A nanobody against a glutaredoxin domain-containing protein from Acrobeloides nanus

The nanobody covered a patch of this nematode protein made up of short strands and the helices beside them, where hydrophobic and charged side chains lay close together. All structures and outcomes described here were computed, and none came from a binding measurement.

Target sequence: MFYLKISAGLFGLLSIINLTYGLKCPKISPCISPEDKSLRKEIDIAVKNHTVTVFSRTTCPFSKRVKAILRDNYHIKDLFIVEIDLHENMCGMLDCLNAESGIHTVPQVFVSGKFLGNHDIIKKLFESGLLDEILVDAKAI

Starting nanobody: QVQLQESGGGLVQAGGSLRLSCAASGNTNILAIMGWYRQAPGKEREFVAAITWWGSTKYADSVKGRFTISRDNAKNTVYLQMNSLKPEDTAVYYCASLSGNYWGQGTQVTVSS

Computed backbone of the complex, before any changes:
């Protein structure tokens, strides 16, 4: 049994768990496949139908900070948050966001369909007071 | 991937004017915040002016009242009108898309006494 059976069984379970649990997006893809068309449409709907859209991961500290900046300091009329780690195809979403914004990370903030910035840009805009002016000009507040 | 191409630099006498242009091509979704920076020899690159897609502007104190940033969204072009130029305005001027952290190659502005 015992020794080999237990070792093989435990290794197989750990391998499966690690594959499903630790999967990363192995390569950036150009977002051109037929399956990507649906993801592009989903992104387009989110950014065009909402004044402010944030693509985020629920566990990402930078995503949390950006959401806090927006929620705590502004009364944004139409703030839409997409948690991509809850999406069935997170990696495809990131690939298609990269085609839209030029970056393959979250957070990504869009205002009236235009890519505004990642966490570092939003923080700089907030600290300088320019974020307030952008949100007023876009009629988000 | 966007390409930013500056133009309009050159040599001008103190008190004169220049107009810089920055034409953007490629992925124009990342042009929400455009700006101008400058770098004089031996100095750090410094902020000059920024403009949002929606028209809000911001200026460094050193250029307020003399420089005007503007944009033509239909042409994806940003401008810097520089009036009352001083020798200390001598620098390489860079156009940037601050949303996507993209930079042009720069254009030289030289203001002679």

Residues are numbered sequentially along each chain, without an antibody numbering scheme. At the outset, the binder's CDR1 ran from target E100 and S101 to the strand carrying F115 and L116, CDR2 reached the helix carrying I134 and D137, and CDR3 met the backbone of L116. Each step was made on, and compared with, the best design so far, called the parent.

Step 1. N27Y and A32Y were made together in CDR1, where N27 had hydrogen-bonded to the backbone of target E100 and A32 had rested against target L116. Upon these substitutions, the complex was predicted to form far less readily, and the parent was kept. The binder could not be placed reliably. A lost hydrogen bond or crowding by either ring could have been responsible.

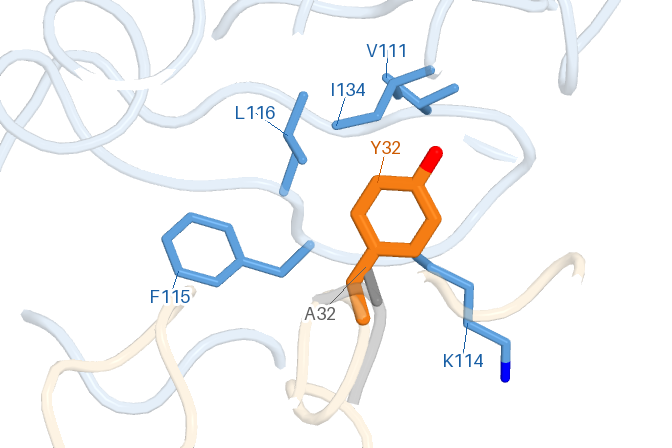
A32Y near target K114, F115 and L116, with the old side chain gray, the new one orange and target residues blue. In every panel, a dashed line is a polar contact in that particular model; the description keeps to bonds found in a majority of the models.

Step 2. N27T changed only the binder residue bonded to the backbone of target E100. The variant was a weaker predicted binder than the parent and was set aside. Again no dependable arrangement emerged. Threonine is polar but shorter than asparagine and branches near the backbone, so this site may have needed the reach of the amide.

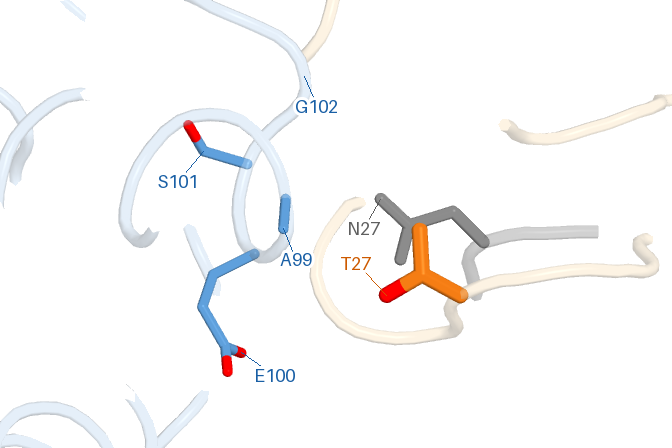
N27T beside target A99, E100, S101 and G102.

Step 3. T28I replaced a CDR1 threonine that only grazed target K114. The substitution was expected to lower affinity and was not retained. Isoleucine made equally marginal contact, so the contacts did not explain the loss.

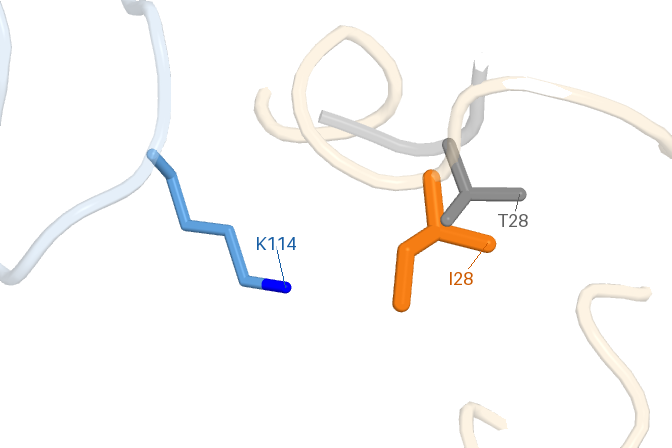
T28I near target K114.

Step 4. Y102Q replaced a CDR3 tyrosine that lay just within reach of target G102. The variant was predicted to bind about as well as the parent, which stayed in place. The glutamine had no lasting partner, while binder K58 now met target L130 and formed a salt bridge with E133. The tyrosine apparently contributed little in this parent.

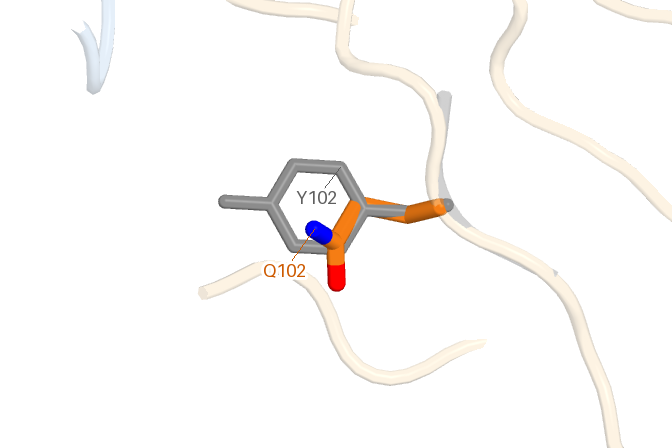
Y102Q, with the old binder laid onto the new pose and no target residue close enough to draw.

Step 5. K58L replaced a CDR2 lysine that, in the parent, only brushed target S128. Upon this substitution, the complex was predicted to form more readily, and the variant became the parent. Leucine likewise brushed S128, and binder W54 lost contact with target A138. No new interaction accounted for the gain, although an uncharged side chain may have suited the partly hydrophobic surroundings.

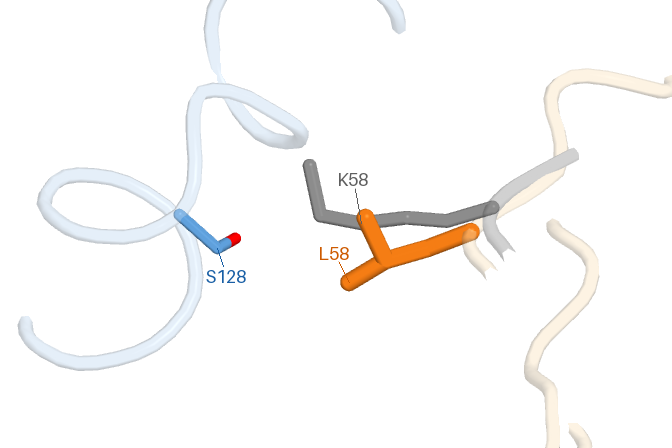
K58L near target S128.

Step 6. W54H altered the CDR2 tryptophan that lay against target V111, I134 and D137. The variant was a far weaker predicted binder than the parent and was dropped. Its position on the target was uncertain. The smaller, more polar histidine ring presumably could not cover the hydrophobic surface between strand and helix as tryptophan had.

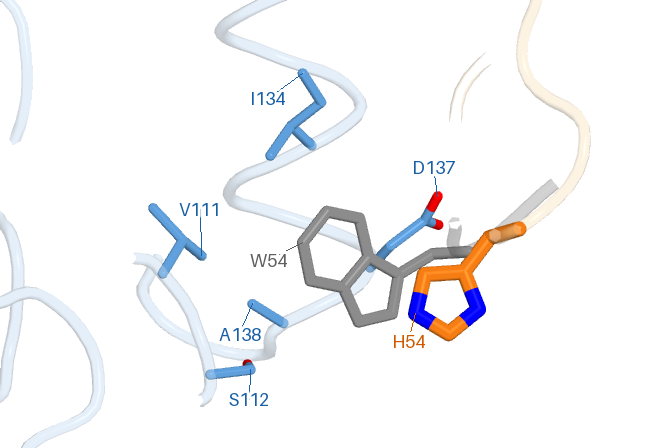
W54H among target V111, I134, D137 and A138.

Step 7. I33T in CDR1 was paired with W54S in CDR2. I33 had touched target L116, L125 and I134, and W54 had touched V111, I134 and D137. The pair was expected to lower affinity greatly, so the parent remained. No reliable complex was obtained. Both substitutions removed nonpolar bulk, and step 6 suggested that losing the tryptophan might have sufficed, leaving the effect of I33T unknown.

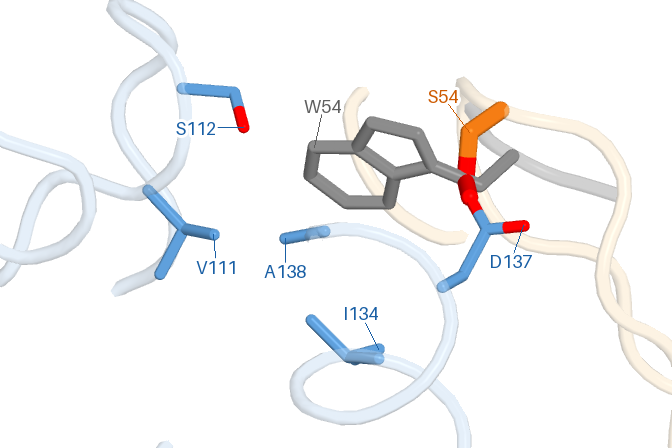
W54S among target V111, I134, D137 and A138.

Step 8. I30Y in CDR1 accompanied G100T in CDR3. I30 had touched target S101, and G100 had no persistent partner. The variant was predicted to bind better and became the parent. Y30 spread across target E100, S101, F110 and F115, while T100 also met F115. Binder N27 switched its hydrogen bond from the backbone of target E100 to the side chain, and N29 lost its bond to that residue. Binder A32 gained contact with target K114, and W54 with L116. Fuller burial of the target's phenylalanines was a plausible cause, but neither substitution could be credited alone.

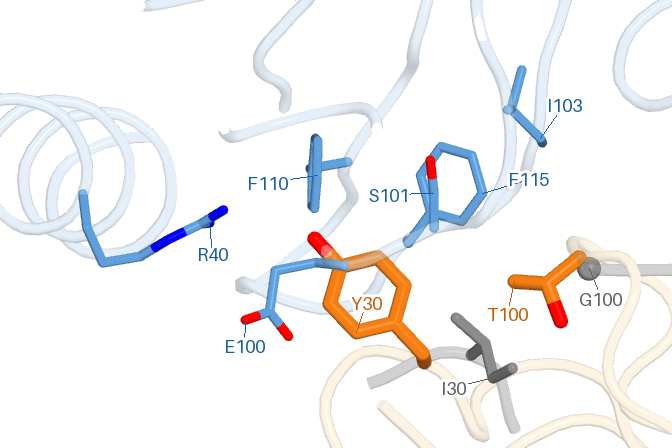
I30Y and G100T with target E100, S101, F110 and F115.

Step 9. A32L and T100N changed binder residues that touched target K114 and F115, respectively. Upon these substitutions, the complex was predicted to form far less readily, and both were discarded. L32 reached target K114 and L116, but N100 held no contact. Binder Y30 left target E100 and F110 for backbone hydrogen bonds to S101 and G102, and N29 replaced N27 in bonding to E100. The larger leucine may have displaced CDR1, or asparagine may have suited F115 less than the methyl-bearing threonine.

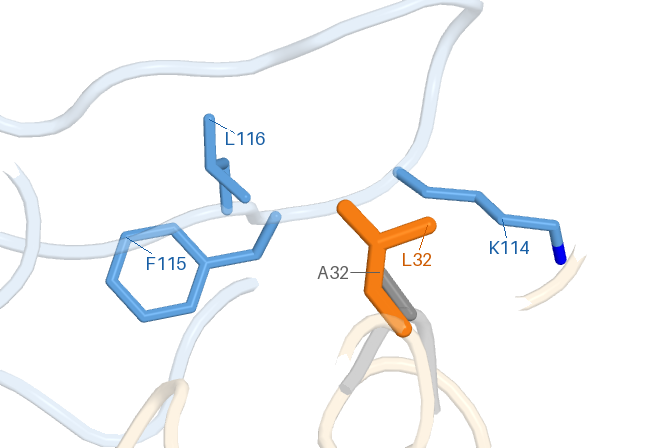
A32L beside target K114, F115 and L116.

Step 10. L98I and Y102Q were combined in CDR3. L98 had grazed target I121, while Y102 by now touched target S101 and hydrogen-bonded to the backbone of E100. The variant was a stronger predicted binder than the parent and replaced it. I98 lightly touched target F11 and I121, Q102 had no regular partner, and binder N29 gained a hydrogen bond to target K114. A subtle resettling of the loops may have helped. Y102Q had been neutral in step 4, but with different contacts, so the credit could not go to L98I alone.

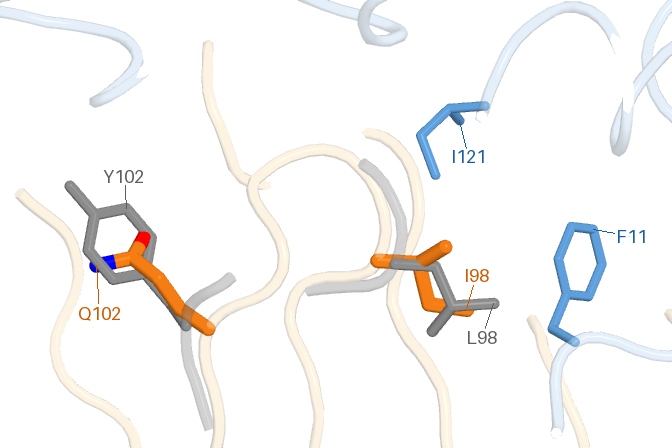
Y102Q and L98I with target F11 and I121, the old binder laid onto the new pose.

Step 11. W54I replaced the tryptophan that now spanned target V111, K114, L116, I134, D137 and A138. The substitution was expected to lower affinity sharply and was rejected. Isoleucine kept only D137, the binder moved, and its N27 and N29 lost their hydrogen bonds to target E100, K114 and F115. Together with the histidine and serine variants, this suggested that the site needed a broad ring, and that hydrophobicity alone was insufficient.

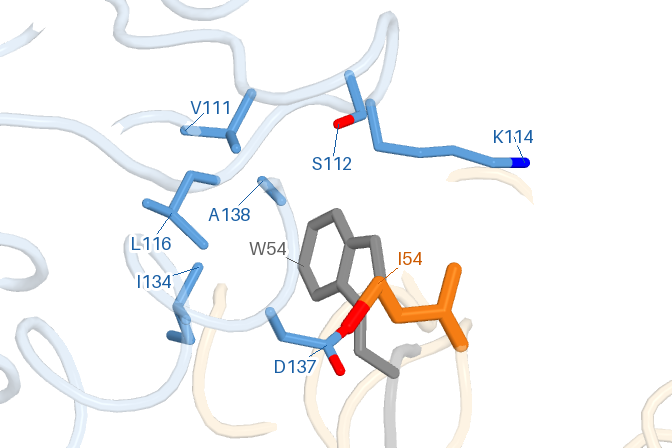
W54I among target V111, K114, L116, I134 and D137.

Step 12. Y30R was combined with L58K. Y30 had covered target E100, S101, F110 and F115, and L58 had come to rest against target F11. The variant was computed to bind far worse, leaving the parent unchanged. In a displaced complex, R30 touched target S101 and bonded to the backbone of A99 and E100, while K58 met L130 and formed a salt bridge with E133. These polar gains apparently could not replace the lost contacts with the target's phenylalanines, though the two effects were not separated.

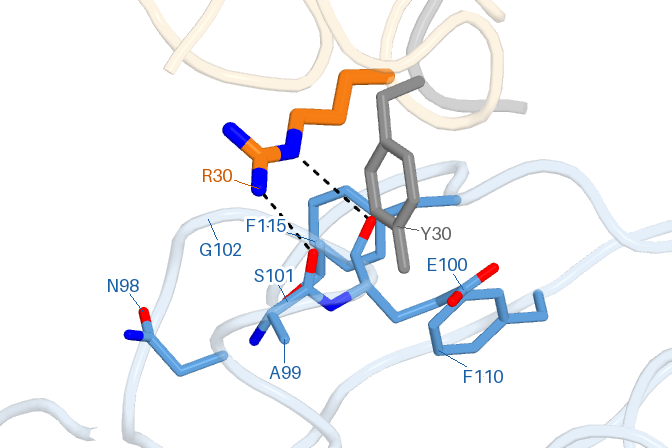
Y30R near target A99, E100, S101, F110 and F115.

Step 13. Y30G was paired with S99L in CDR3. Y30 had lain over target E100, S101, F110 and F115, while S99 had nestled against F115 and L116 and hydrogen-bonded to their backbone. Upon these substitutions, the complex was predicted to form far less readily, and neither was kept. The model offered no trustworthy placement. Glycine removed the ring, and leucine put bulk where a small hydroxyl-bearing residue had fitted, so either could have been the cause.

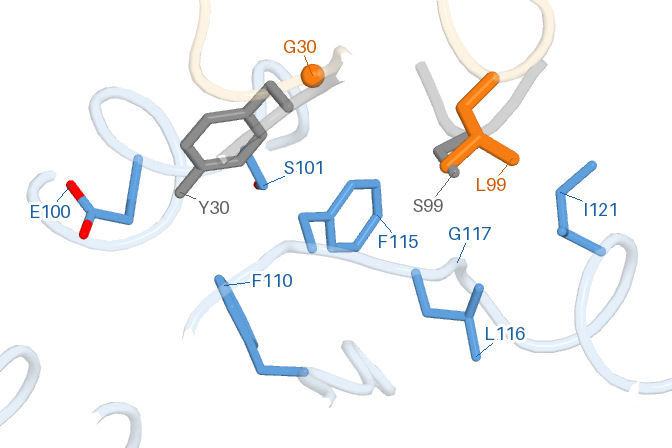
S99L and Y30G with target S101, F110, F115 and L116.

Step 14. N29D altered a CDR1 residue that hydrogen-bonded to target K114 and paired backbone to backbone with F115. The variant was essentially no different from the parent in predicted binding and was not adopted. Aspartate preserved the backbone bond and formed a salt bridge with K114. The two side chains are nearly the same shape, and the cost of stripping water from the charge may have offset its attraction.

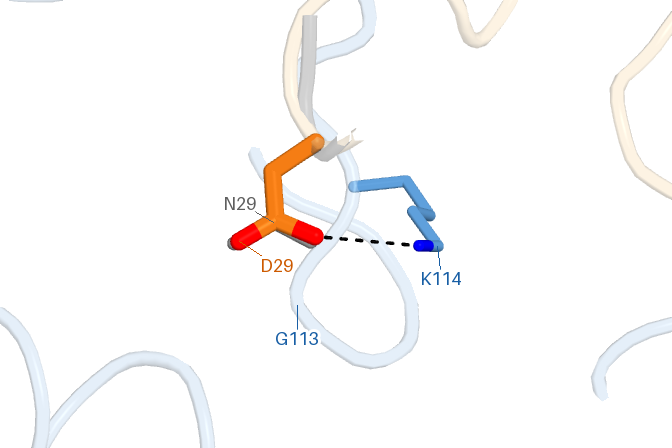
N29D beside target G113 and K114.

Step 15. N29M and Y30S changed neighbors in CDR1. N29 had bonded to target K114 and the F115 backbone, and Y30 had covered E100, S101, F110 and F115. The pair was expected to lower affinity greatly and was discarded. The binder sat differently, with M29 keeping the backbone bond but exchanging target K114 for contact with E100. S30 only skimmed E100 and S101, and binder W54 left target L116. Losing the polar link, the ring or both probably loosened the modelled fit.

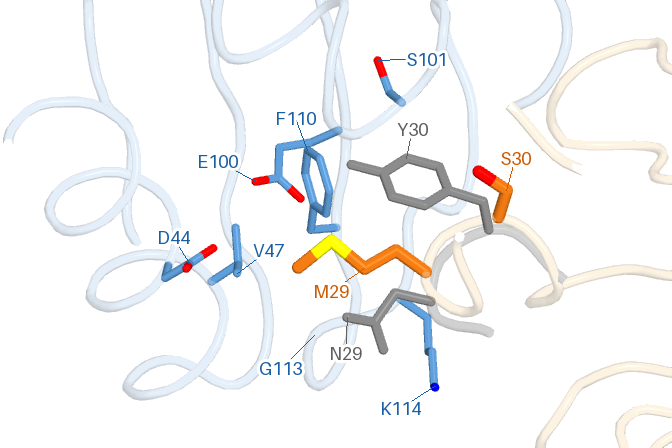
N29M and Y30S near target E100, S101, F110 and K114.

Step 16. S56H in CDR2 accompanied T100Y in CDR3. S56 had hydrogen-bonded to target E133 and D137, and T100 had rested against target F115. The variant was predicted to bind far worse, and the parent was retained. H56 touched target L130 and E133 without those bonds, while Y100 lay against S101 and G102 instead of F115. The binder shifted, and its S99 lost the bond to the F115 backbone. One or both sites may have been too tight for a ring.

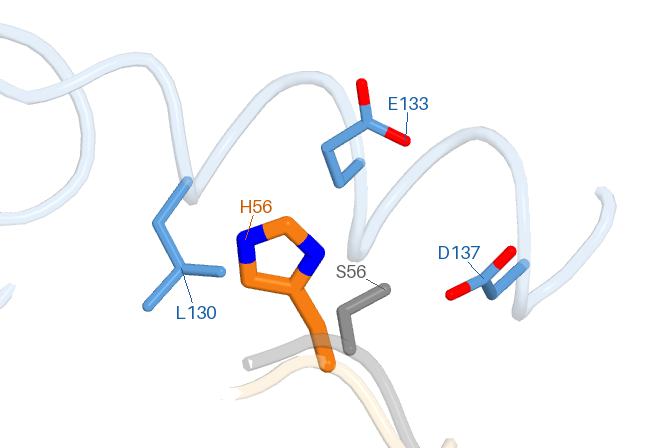
S56H beside target L130, E133 and D137.

Step 17. N27L in CDR1 was combined with N101F in CDR3. N27 had hydrogen-bonded to target E100, and N101 had made only glancing contact with target L14. Upon these substitutions, the complex was predicted to form less readily, and they were not carried forward. F101 settled against target L14, I103, N118 and I121, but L27 merely grazed E100, which bonded to binder Y30 instead. Binder S99 also lost its packing against target L116. Step 2 made the loss of N27 a likely cost, and the value of F101 alone remained unknown.

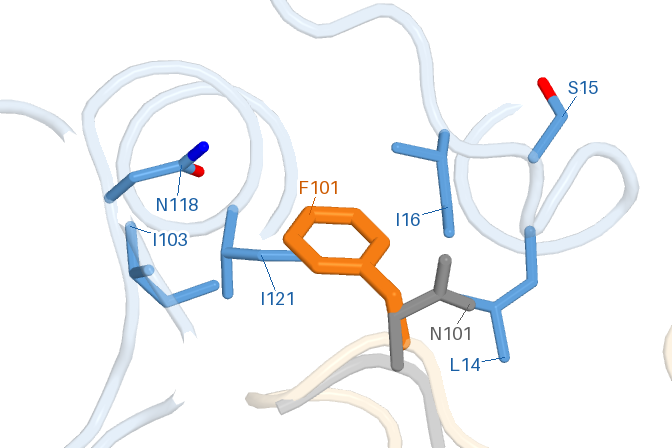
N101F among target L14, I103, N118 and I121.

Step 18. N29Y replaced the binder asparagine that bonded to target K114 and the F115 backbone. The variant was a far weaker predicted binder than the parent and was set aside. Tyrosine kept the backbone bond but lay against target K48 and G113. The binder was displaced, its Y30 leaving target F110 and its W54 leaving L116. Considered with aspartate and methionine, this suggested that position 29 suited a short polar partner for K114.

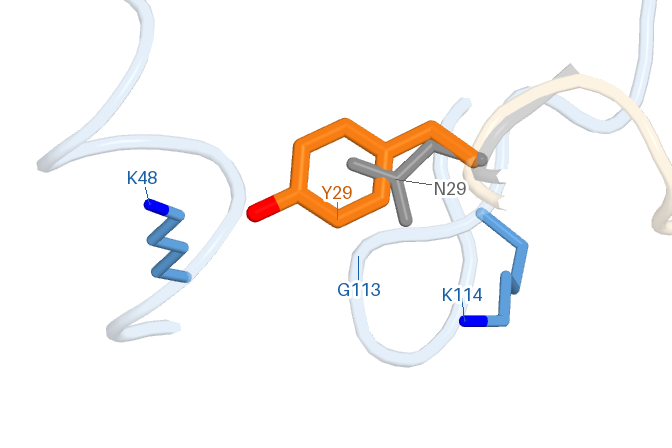
N29Y near target K48, G113 and K114.

The best design overall came from step 10 and carried I30Y, K58L, L98I, G100T and Y102Q. It was predicted to bind far better than the starting nanobody, and its interface was modelled with confidence.

Final nanobody: QVQLQESGGGLVQAGGSLRLSCAASGNTNYLAIMGWYRQAPGKEREFVAAITWWGSTLYADSVKGRFTISRDNAKNTVYLQMNSLKPEDTAVYYCASISTNQWGQGTQVTVSS

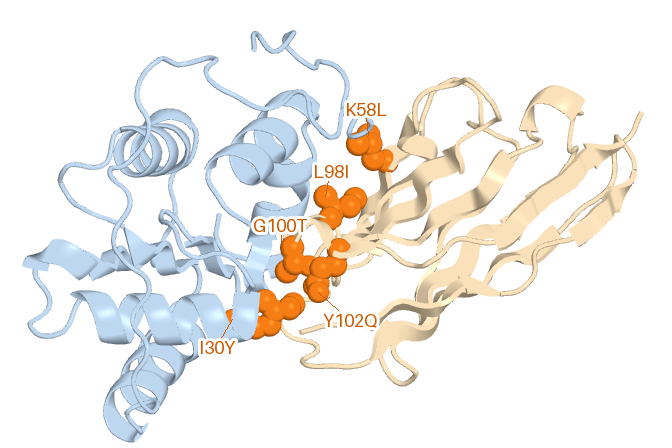
The whole final complex, with the target pale blue, the binder pale orange and side chains that differ from the start as orange spheres.

Against this target, the predictions favored broad aromatic side chains on either side of the K114 to L116 strand. Tryptophan at binder position 54, lying between that strand and target I134, had the clearest support. Tyrosine at 30 covered target F110 and F115, although it was only ever changed alongside another residue. Binder I33, T52 and W53 extended the packing, and L58 joined framework Y37 and F47 around target F11.

Around these contacts, the predictions favored compact polar residues in the binder: asparagine at 27 for target E100, asparagine or aspartate at 29 for K114 and, on evidence from paired substitutions, serine at 56 for E133 and D137, serine at 99 for the strand backbone and threonine at 100 against F115. They disfavored shrinking binder positions 54 or 30, enlarging 29 and placing isoleucine at 28, and less certainly adding bulk at 32, 56, 99 or 100. New salt bridges brought no predicted gain in the variants that formed them.